The target is a type 1 glutamine amidotransferase from Rhodococcus. The site of interest runs from a strand through a short helix and its flanking loops, offering threonines, a leucine and acidic side chains to a helical minibinder of 73 residues.

Target sequence: MKPLLVVAHVDDPDLTVLGDVVRDHGVPIRIVRPFRGDVLPAPDEAAAVICLGGKESADDPHDYLLRERDFLRTAAATDVPTLGICLGSQLLALALGGTAVRGSDRAEVGFVDVTACGAGLDHPVDFTGTRFSFHWDTFQLPPDVTVLARSRDFVQAFAFRSAIGVQYHPESSVDGIAGLMAGEPDKVRAAGADPDEIRYKAPEFADPSRDHLADLVEHLLAPALCPSPGAGHEH

Starting binder: SPVTGEELRRAKEILREVGDSDEVLEAMTEIAEENPKLFRRLLRILEGHGPEARRDVFDFLLEEYERRERERR

The two are predicted to dock like this:
């Protein structure tokens, strides 16, 4: 069985929510850490790809980020289902021919309203909801990439073929949110955000966020899980 | 669960405030019957979001009406 390939940019990514969601599908998770020298496999060796967030800028000249962008470009071009999250969405945007936008004056740190628009309104996944945002950088998309959802200030979801990028963090647990903020305390303060208020709100949005990630994962894995009529169903 | 008459009435009231279009209302009614999940997704946006989001839903419905009319030919 081909795995769900998780591209991580830290040693211990928060996979609590993702692990719970994927367990229902019975697909093995394979984590690669290109920043540690892990080799990215060919995209067609994966049932789907999730490229996680990280601290780097998507256009930093690190060789491993350049290889990740090449990998994502190939995955998108060959219809390997792909989800880019935060940094992963920015890497995906660059892989698709977009551009990086560094250091927005209007960082999004906290819970923001994301609203589906255009083709996102009837997409199989419902993008509308209050989502945890934690980003300074963003991107511009080329014209052949479809915008699916926006916050007031930013594109929040986009698609190209089997690839989806989301700027927010559907994968973050309550503890994961606290960990992200603890890792960047000066940036949180500079954004004018109150980490105590964000931690207080986080439980309210945990179930909706988990449900949204579950929908994203089901969408990503559908080609691998429904190979023929009458086949056994993992979940 | 099926879309209720109250839900459909509420959706139509909001859509009439955005624009006067029988075509939009027809598309929304058809979606209510065919795809209650999509209907409720759109209604949630109509009820809880600002004028730009309401306009996006309105425009989506107009395009959907035109797509359905082309398929009926």
């Amino acid at each position: 069985m081909k795995p769900l390939l998780v591209v991580a940019h830290v040693d211990d990514p928060d996979l609590t929510v993702l692990g719970d969601v994927v367990r229902d599908h019975g697909v093995p998770i394979r984590i690669v850490r290109p920043f540690r020298g892990d080799v990215l496999p060919a995209p067609d060796e994966a049932a789907a790809v999730i490229c996680l967030g990280g601290k780097e800028s998507a256009d930093d000249p690190h060789d491993y980020l350049l290889r990740e962008r090449d990998f994502l470009r190939t995955a998108a071009a060959t219809d390997v289902p792909t989800l880019g999250i935060c940094l992963g969405s920015q890497l995906l945007a660059l892989a698709l021919g977009g551009t990086a936008v560094r250091g927005s004056d209007r960082a999004e740190v906290g819970f923001v309203d994301v609203t589906a628009c255009g083709a996102g309104l009837d997409h199989p996944v419902d993008f509308t909801g209050t989502r945890f945002s934690f980003h300074w950088d963003t991107f511009q998309l080329p014209p052949d990439v479809t915008v699916l959802a926006r916050s007031r200030d930013f594109v929040q979801a986009f698609a190209f073929r089997s690839a989806i990028g989301v700027q927010y963090h559907p994968e973050s647990s309550v503890d994961g949110i606290a960990g992200l903020m603890a890792g960047e305390p000066d940036k949180v303060r500079a954004a004018g955000a109150d980490p105590d208020e964000i931690r207080y709100k986080a439980p309210e949005f945990a179930d909706p966020s988990r449900d949204h990630l579950a929908d994203l994962v089901e969408h990503l894995l559908a080609p691998a899980l429904c190979p023929s009529p009458g086949a056994g169903h993992e979940h | 669960s099926p879309v209720t008459g109250e839900e459909l009435r509420r959706a139509k009231e909001i859509l009439r405030e955005v624009g006067d279009s029988d075509e939009v209302l027809e598309a929304m009614t058809e979606i209510a019957e065919e795809n209650p999940k999509l209907f409720r997704r759109l209604l949630r946006i109509l009820e809880g979001h600002g004028p730009e989001a309401r306009r996006d839903v309105f425009d989506f419905l107009l395009e959907e009406y035109e797509r359905r009319e082309r398929e009926r030919r």

All structures and outcomes here are computed rather than measured, with each candidate judged by how a model rates its interface.

## Candidate 1: Ile45

Binder Ile45, on helix 3, rests against target Thr115 and Thr128. What happens with threonine in place of Ile45?

Prediction: The candidate scores below the starting design. Thr45 only grazes target Thr128. Binder His49 gains contacts with target Asp113 and Thr128, and binder Ala53 with target Thr115, but these apparently cannot replace isoleucine's nonpolar bulk.

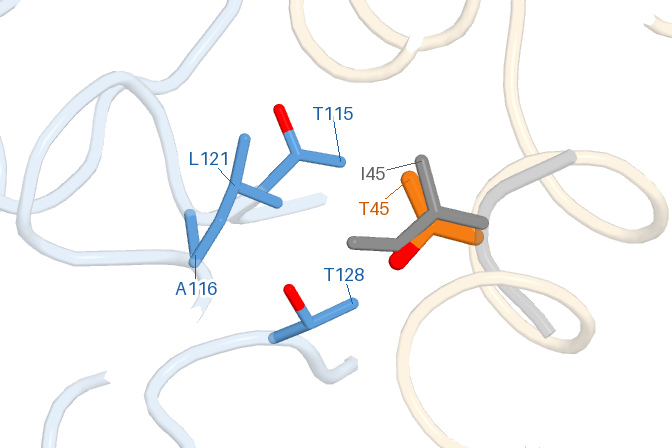
Threonine (orange) in place of Ile45 (gray), with target Thr115, Leu121 and Thr128 in blue. Dashes in these pictures mark polar contacts in a single prediction; the text counts only contacts that most of the models share.

## Candidate 2: Phe60

On helix 4, binder Phe60 lies against target Leu121 and Asp122. How does serine in place of Phe60 fare?

Prediction: It scores far below the start, and the binder cannot be placed reliably. Small, polar serine probably leaves the target's leucine uncovered.

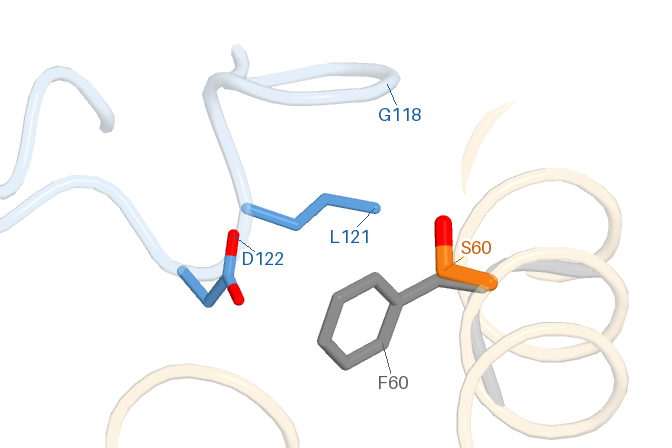
Serine in place of Phe60, overlaid on the earlier pose near target Leu121 and Asp122.

## Candidate 3: Arg41

Binder Arg41, on helix 3, lies along target Asp126, forms a salt bridge with it, and hydrogen-bonds to the target backbone at Leu121 and His123. What follows from tyrosine in place of Arg41?

Prediction: With no dependable binding mode, this candidate scores far below the start. A neutral ring cannot form the salt bridge and probably cannot match arginine's spread of hydrogen bonds.

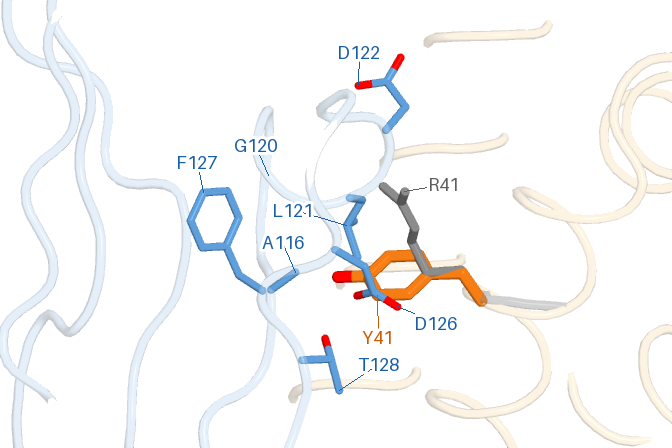
Tyrosine in place of Arg41, overlaid on the earlier pose near target Leu121 and Asp126.

## Candidate 4: Leu38 and Arg41

Binder Leu38, on helix 3, touches target Asp122, while binder Arg41 engages target Asp126 and the nearby backbone. What about phenylalanine in place of Leu38 with aspartate in place of Arg41?

Prediction: The pair scores far below the start, and its placement is uncertain. Aspartate may repel target Asp126, though the two edits cannot be judged separately.

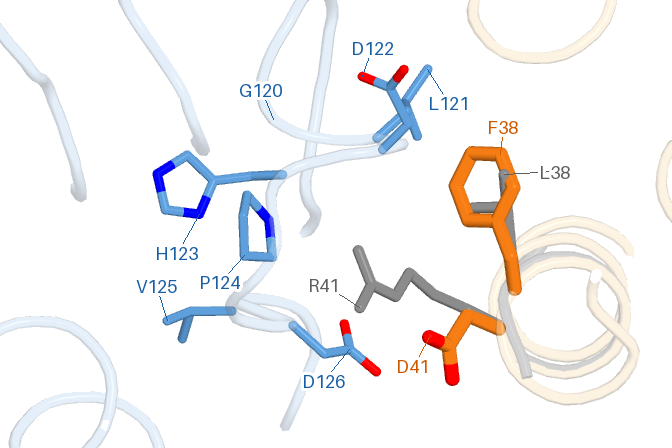
Phenylalanine in place of Leu38 and aspartate in place of Arg41, overlaid on the earlier pose near target Asp122 and Asp126.

## Candidate 5: Leu42 and Ile45

Along helix 3, binder Leu42 meets target Leu121, and binder Ile45 meets target Thr115 and Thr128. What comes of serine in place of Leu42 plus phenylalanine in place of Ile45?

Prediction: The result scores far below the start and yields no trustworthy complex. Lost nonpolar contact, crowding by the ring, or both could be responsible.

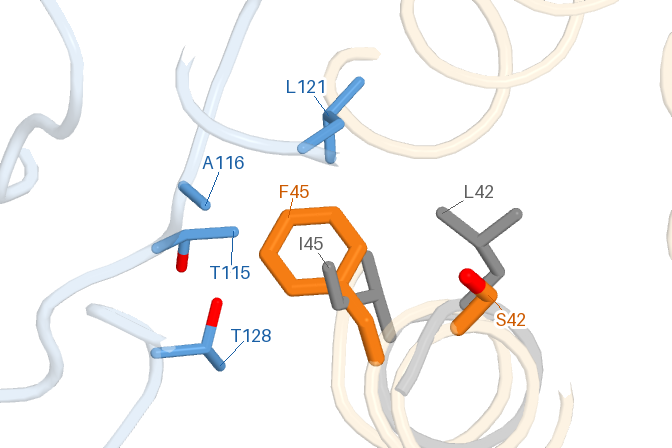
Serine in place of Leu42 and phenylalanine in place of Ile45, overlaid on the earlier pose near target Thr115, Leu121 and Thr128.

## Candidate 6: Arg44

Binder Arg44, on helix 3, also forms a salt bridge with target Asp126. How does glutamine in place of Arg44 compare?

Prediction: It scores far below the start, with the binder's position unresolved. Glutamine is polar but shorter and neutral, suggesting that charge or reach matters here.

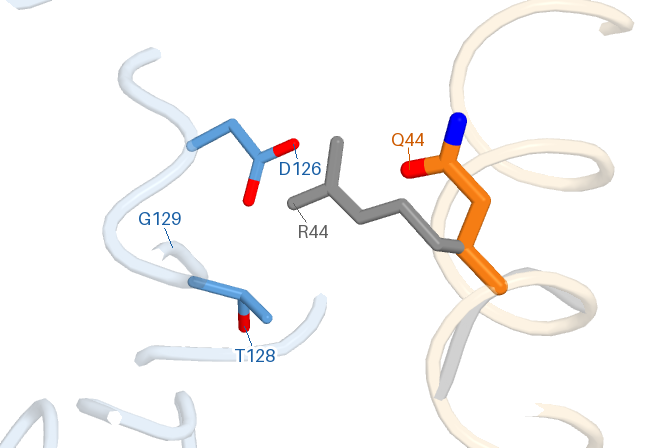
Glutamine in place of Arg44, overlaid on the earlier pose near target Asp126 and Thr128.

## Candidate 7: Asn35

Binder Asn35 sits in the loop before helix 3, without lasting contact with the target. What does aspartate in place of Asn35 do?

Prediction: This candidate scores above the start and becomes the best design so far, so Asp35 is carried forward. It makes no consistent target contact either, leaving the gain unexplained by contacts.

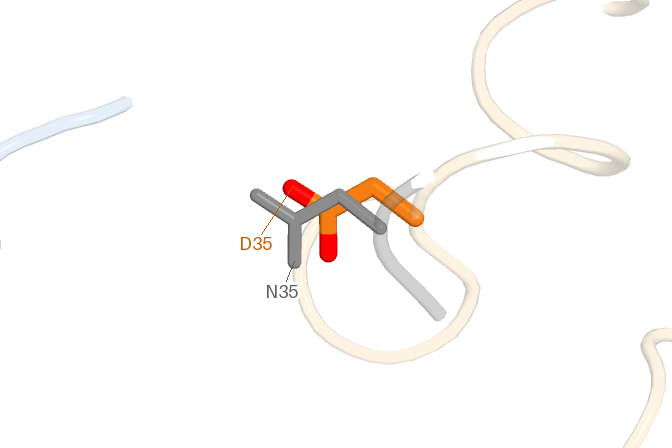
Aspartate in place of Asn35, with no target residue near enough to draw.

## Candidate 8: His49

From the loop after helix 3, binder His49 hydrogen-bonds to target Thr115 and touches both it and target Thr128. What is the effect of glycine in place of His49?

Prediction: The edit scores above the best design so far, and Gly49 is kept alongside Asp35. Glycine has no persistent target contact, so contacts do not explain the improvement. Perhaps histidine fits this loop awkwardly.

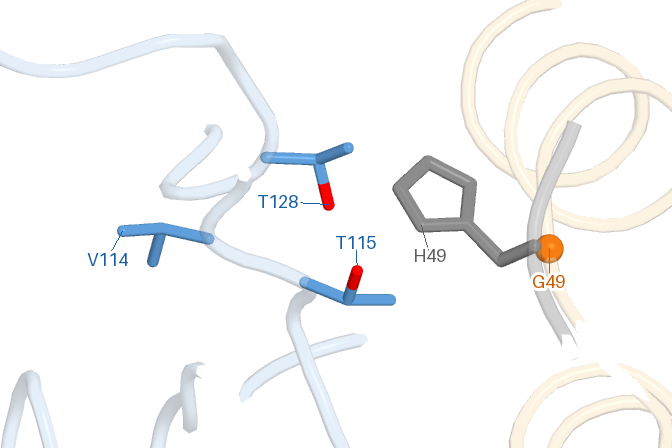
Glycine in place of His49, near target Val114, Thr115 and Thr128.

## Candidate 9: Arg44

Besides pairing with target Asp126, binder Arg44 now touches target Thr128 and hydrogen-bonds to its backbone. Where does leucine in place of Arg44 land?

Prediction: It scores far below the best design so far, without a reliable docking arrangement. Leucine, like glutamine, lacks arginine's charge and length, which likely accounts for both losses.

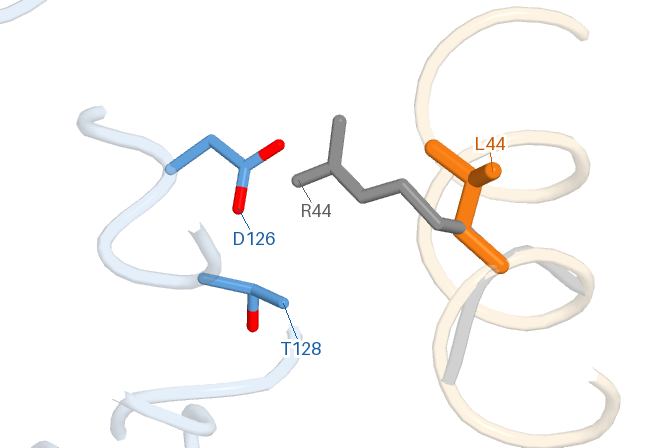
Leucine in place of Arg44, overlaid on the earlier pose near target Asp126 and Thr128.

## Candidate 10: Arg41 and Ala53

Binder Arg41 holds target Asp126 and the backbone of target His123, while binder Ala53, on helix 4, brushes target Thr115. What happens with histidine in place of Arg41 and tyrosine in place of Ala53?

Prediction: Together they score far below the best design so far, and no clear pose emerges. Short, mostly neutral histidine probably loses the salt bridge, and tyrosine may add crowding.

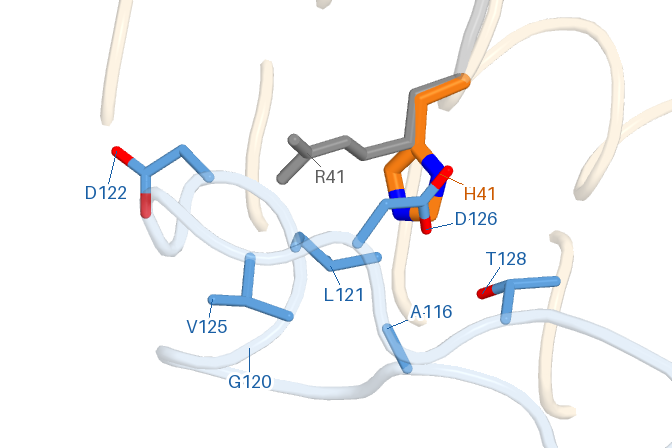
Histidine in place of Arg41, overlaid on the earlier pose near target Leu121 and Asp126.

## Candidate 11: Leu38

Binder Leu38 leans on target Asp122. How does tyrosine in place of Leu38 fare?

Prediction: It scores about level with the best design so far and is not kept. Tyr38 hydrogen-bonds to the backbone of target Leu121 and contacts target Leu121, Asp122 and His235. Binder Arg41 adds hydrogen bonds to the target backbone at Gly120 and Val125, binder Val57 reaches target Leu121, and binder Glu64 no longer sits near the like charge of target Asp122. Extra contacts need not mean stronger predicted binding.

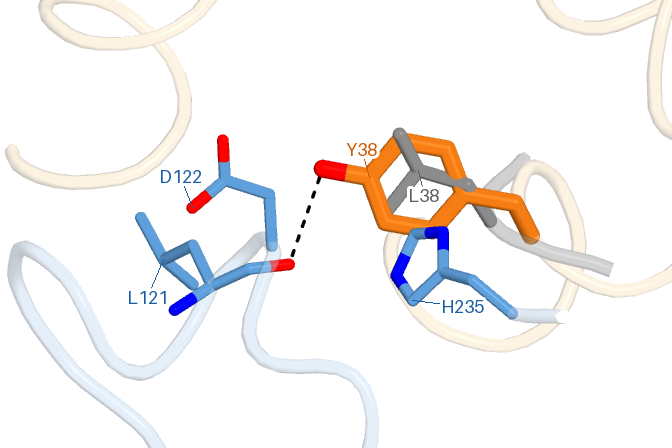
Tyrosine in place of Leu38, near target Leu121, Asp122 and His235.

## Candidate 12: Arg41 and Phe60

Binder Arg41 engages target His123 and Asp126, and binder Phe60 covers target Leu121 and Asp122. What about methionine in place of Arg41 with tyrosine in place of Phe60?

Prediction: The combination scores far below the best design so far. The modelled binder moves elsewhere, with Met41 against target Arg73, Ala77, Leu96 and Phe160, and Tyr60 touching target Thr78 and hydrogen-bonding to target Arg161. Losing arginine may release the original site, but neither edit is tested alone.

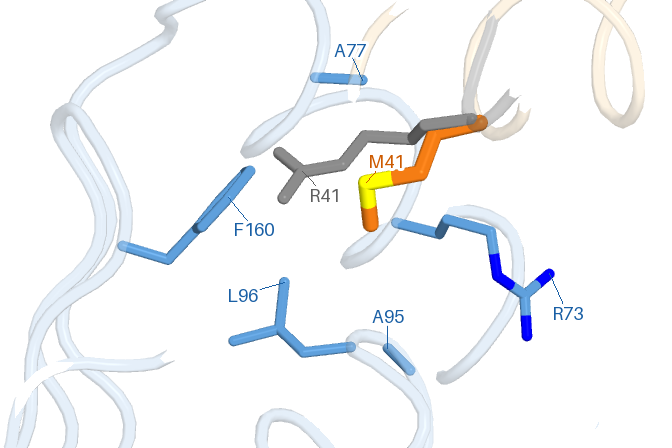
Methionine in place of Arg41, with the earlier binder overlaid on this candidate's pose near target Arg73, Ala77, Leu96 and Phe160.

## Candidate 13: Arg41

With Asp35 and Gly49 in the binder, Arg41 still links target Asp126 to the backbone of target His123. What does tyrosine in place of Arg41 do in this setting?

Prediction: It again scores far below the best design so far, with no credible placement. The loop edits apparently do not relieve the need for arginine.

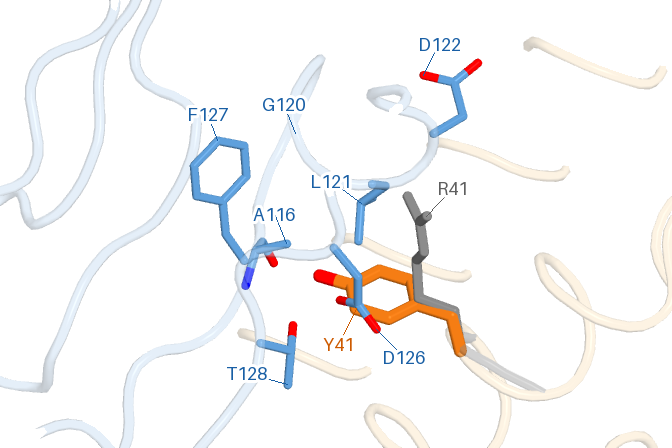
Tyrosine in place of Arg41, overlaid on the earlier pose near target Leu121, Asp126 and Phe127.

## Candidate 14: Leu42

Binder Leu42 makes a nonpolar contact with target Leu121. How does isoleucine in place of Leu42 compare?

Prediction: The isomer scores far below the best design so far. Ile42 keeps no regular contact with the target. Branching closer to the backbone probably puts its bulk out of reach of target Leu121, so shape seems to matter as well as hydrophobicity.

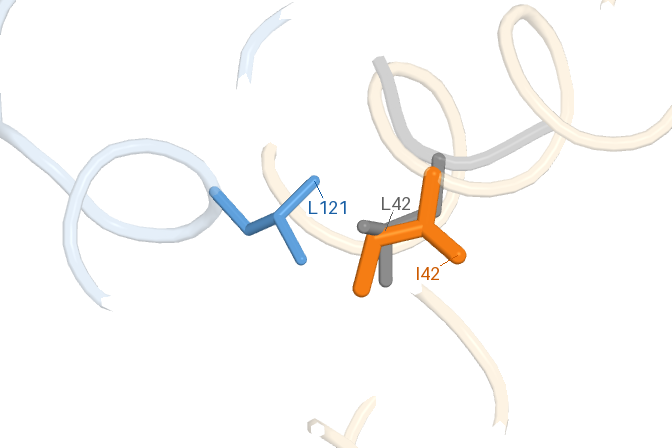
Isoleucine in place of Leu42, near target Leu121.

## Candidate 15: Ala53 and Phe60

Binder Ala53 skims target Thr115, and binder Phe60 sits against target Leu121 and Asp122. What comes of tyrosine in place of Ala53 with methionine in place of Phe60?

Prediction: This pair scores far below the best design so far, leaving the complex poorly defined. Flexible methionine may be a poor substitute for a flat ring, although tyrosine could also contribute.

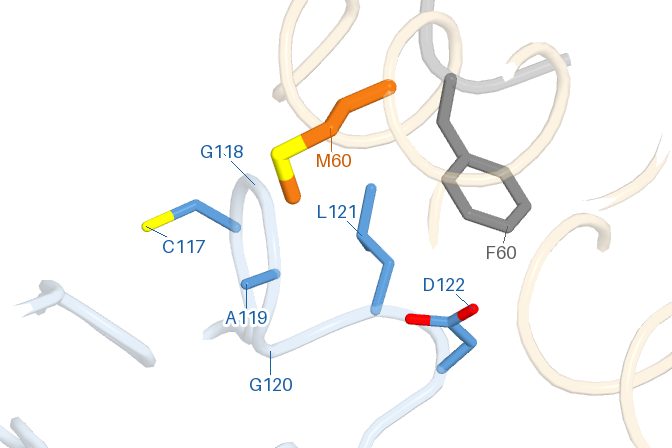
Methionine in place of Phe60, overlaid on the earlier pose near target Leu121 and Asp122.

## Candidate 16: Phe60

The ring of binder Phe60 spans target Leu121 and Asp122. What follows from leucine in place of Phe60?

Prediction: Leucine scores far below the best design so far. It still touches target Leu121 but loses target Asp122. Binder Glu64 also leaves the vicinity of that aspartate, yet any relief from repulsion seems outweighed by losing the ring's broad surface.

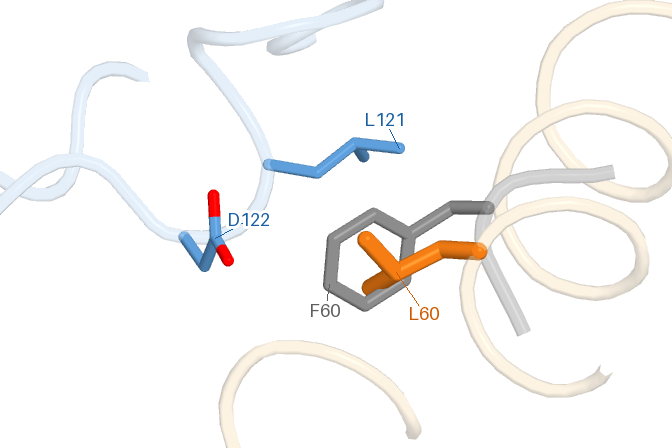
Leucine in place of Phe60, near target Leu121 and Asp122.

## Candidate 17: Gly49 and Glu71

Neither Gly49 in the binder's loop nor Glu71 on its helix 4 has a lasting target contact. What happens with arginine in place of Gly49 and alanine in place of Glu71?

Prediction: The candidate scores above the best design so far, and both edits are kept. Arg49 lies against target Asp113 and Thr115, forming a salt bridge with the former and hydrogen bonds to the latter and to the backbone of target Val114. Ala71 stays out of steady contact. Arginine's hold on the strand is a plausible cause, though the edits' contributions are not separated.

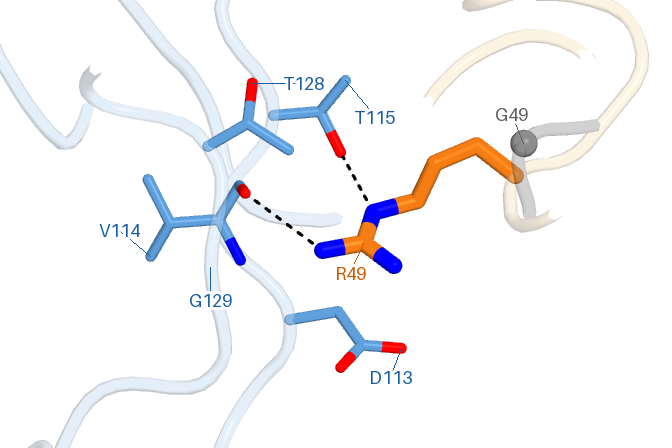
Arginine in place of Gly49, near target Asp113, Val114 and Thr115.

## What the target wants

Candidate 17 is the best overall and scores far above the start, with a confidently predicted interface. It carries aspartate in place of Asn35, arginine in place of His49 and alanine in place of Glu71.

Final binder: SPVTGEELRRAKEILREVGDSDEVLEAMTEIAEEDPKLFRRLLRILEGRGPEARRDVFDFLLEEYERRERARR

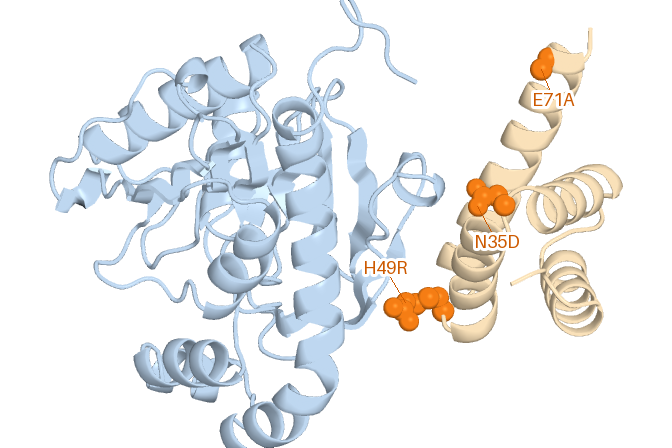
The whole final complex, with the target pale blue, the binder pale orange and side chains that differ from the start as orange spheres.

The predictions favor long, positive side chains that reach both the target's aspartates and its backbone: binder Arg41 and Arg44 at target Asp126, and probably binder Arg49 at target Asp113. They also favor binder Asp35, for reasons the contacts leave open, while Ala71 is supported only in company with Arg49.

The nonpolar contacts appear to need particular shapes. The preferred binder presents Leu42 and the ring of Phe60 to target Leu121, and Ile45 to target Thr115 and Thr128. Binder position 38 is more tolerant, accepting leucine or tyrosine about equally.

For predicted binding, the binder edits to avoid are those that remove the arginine at 41 or 44, shrink the side chain at 60, move the branch at 42, or make 45 smaller and polar.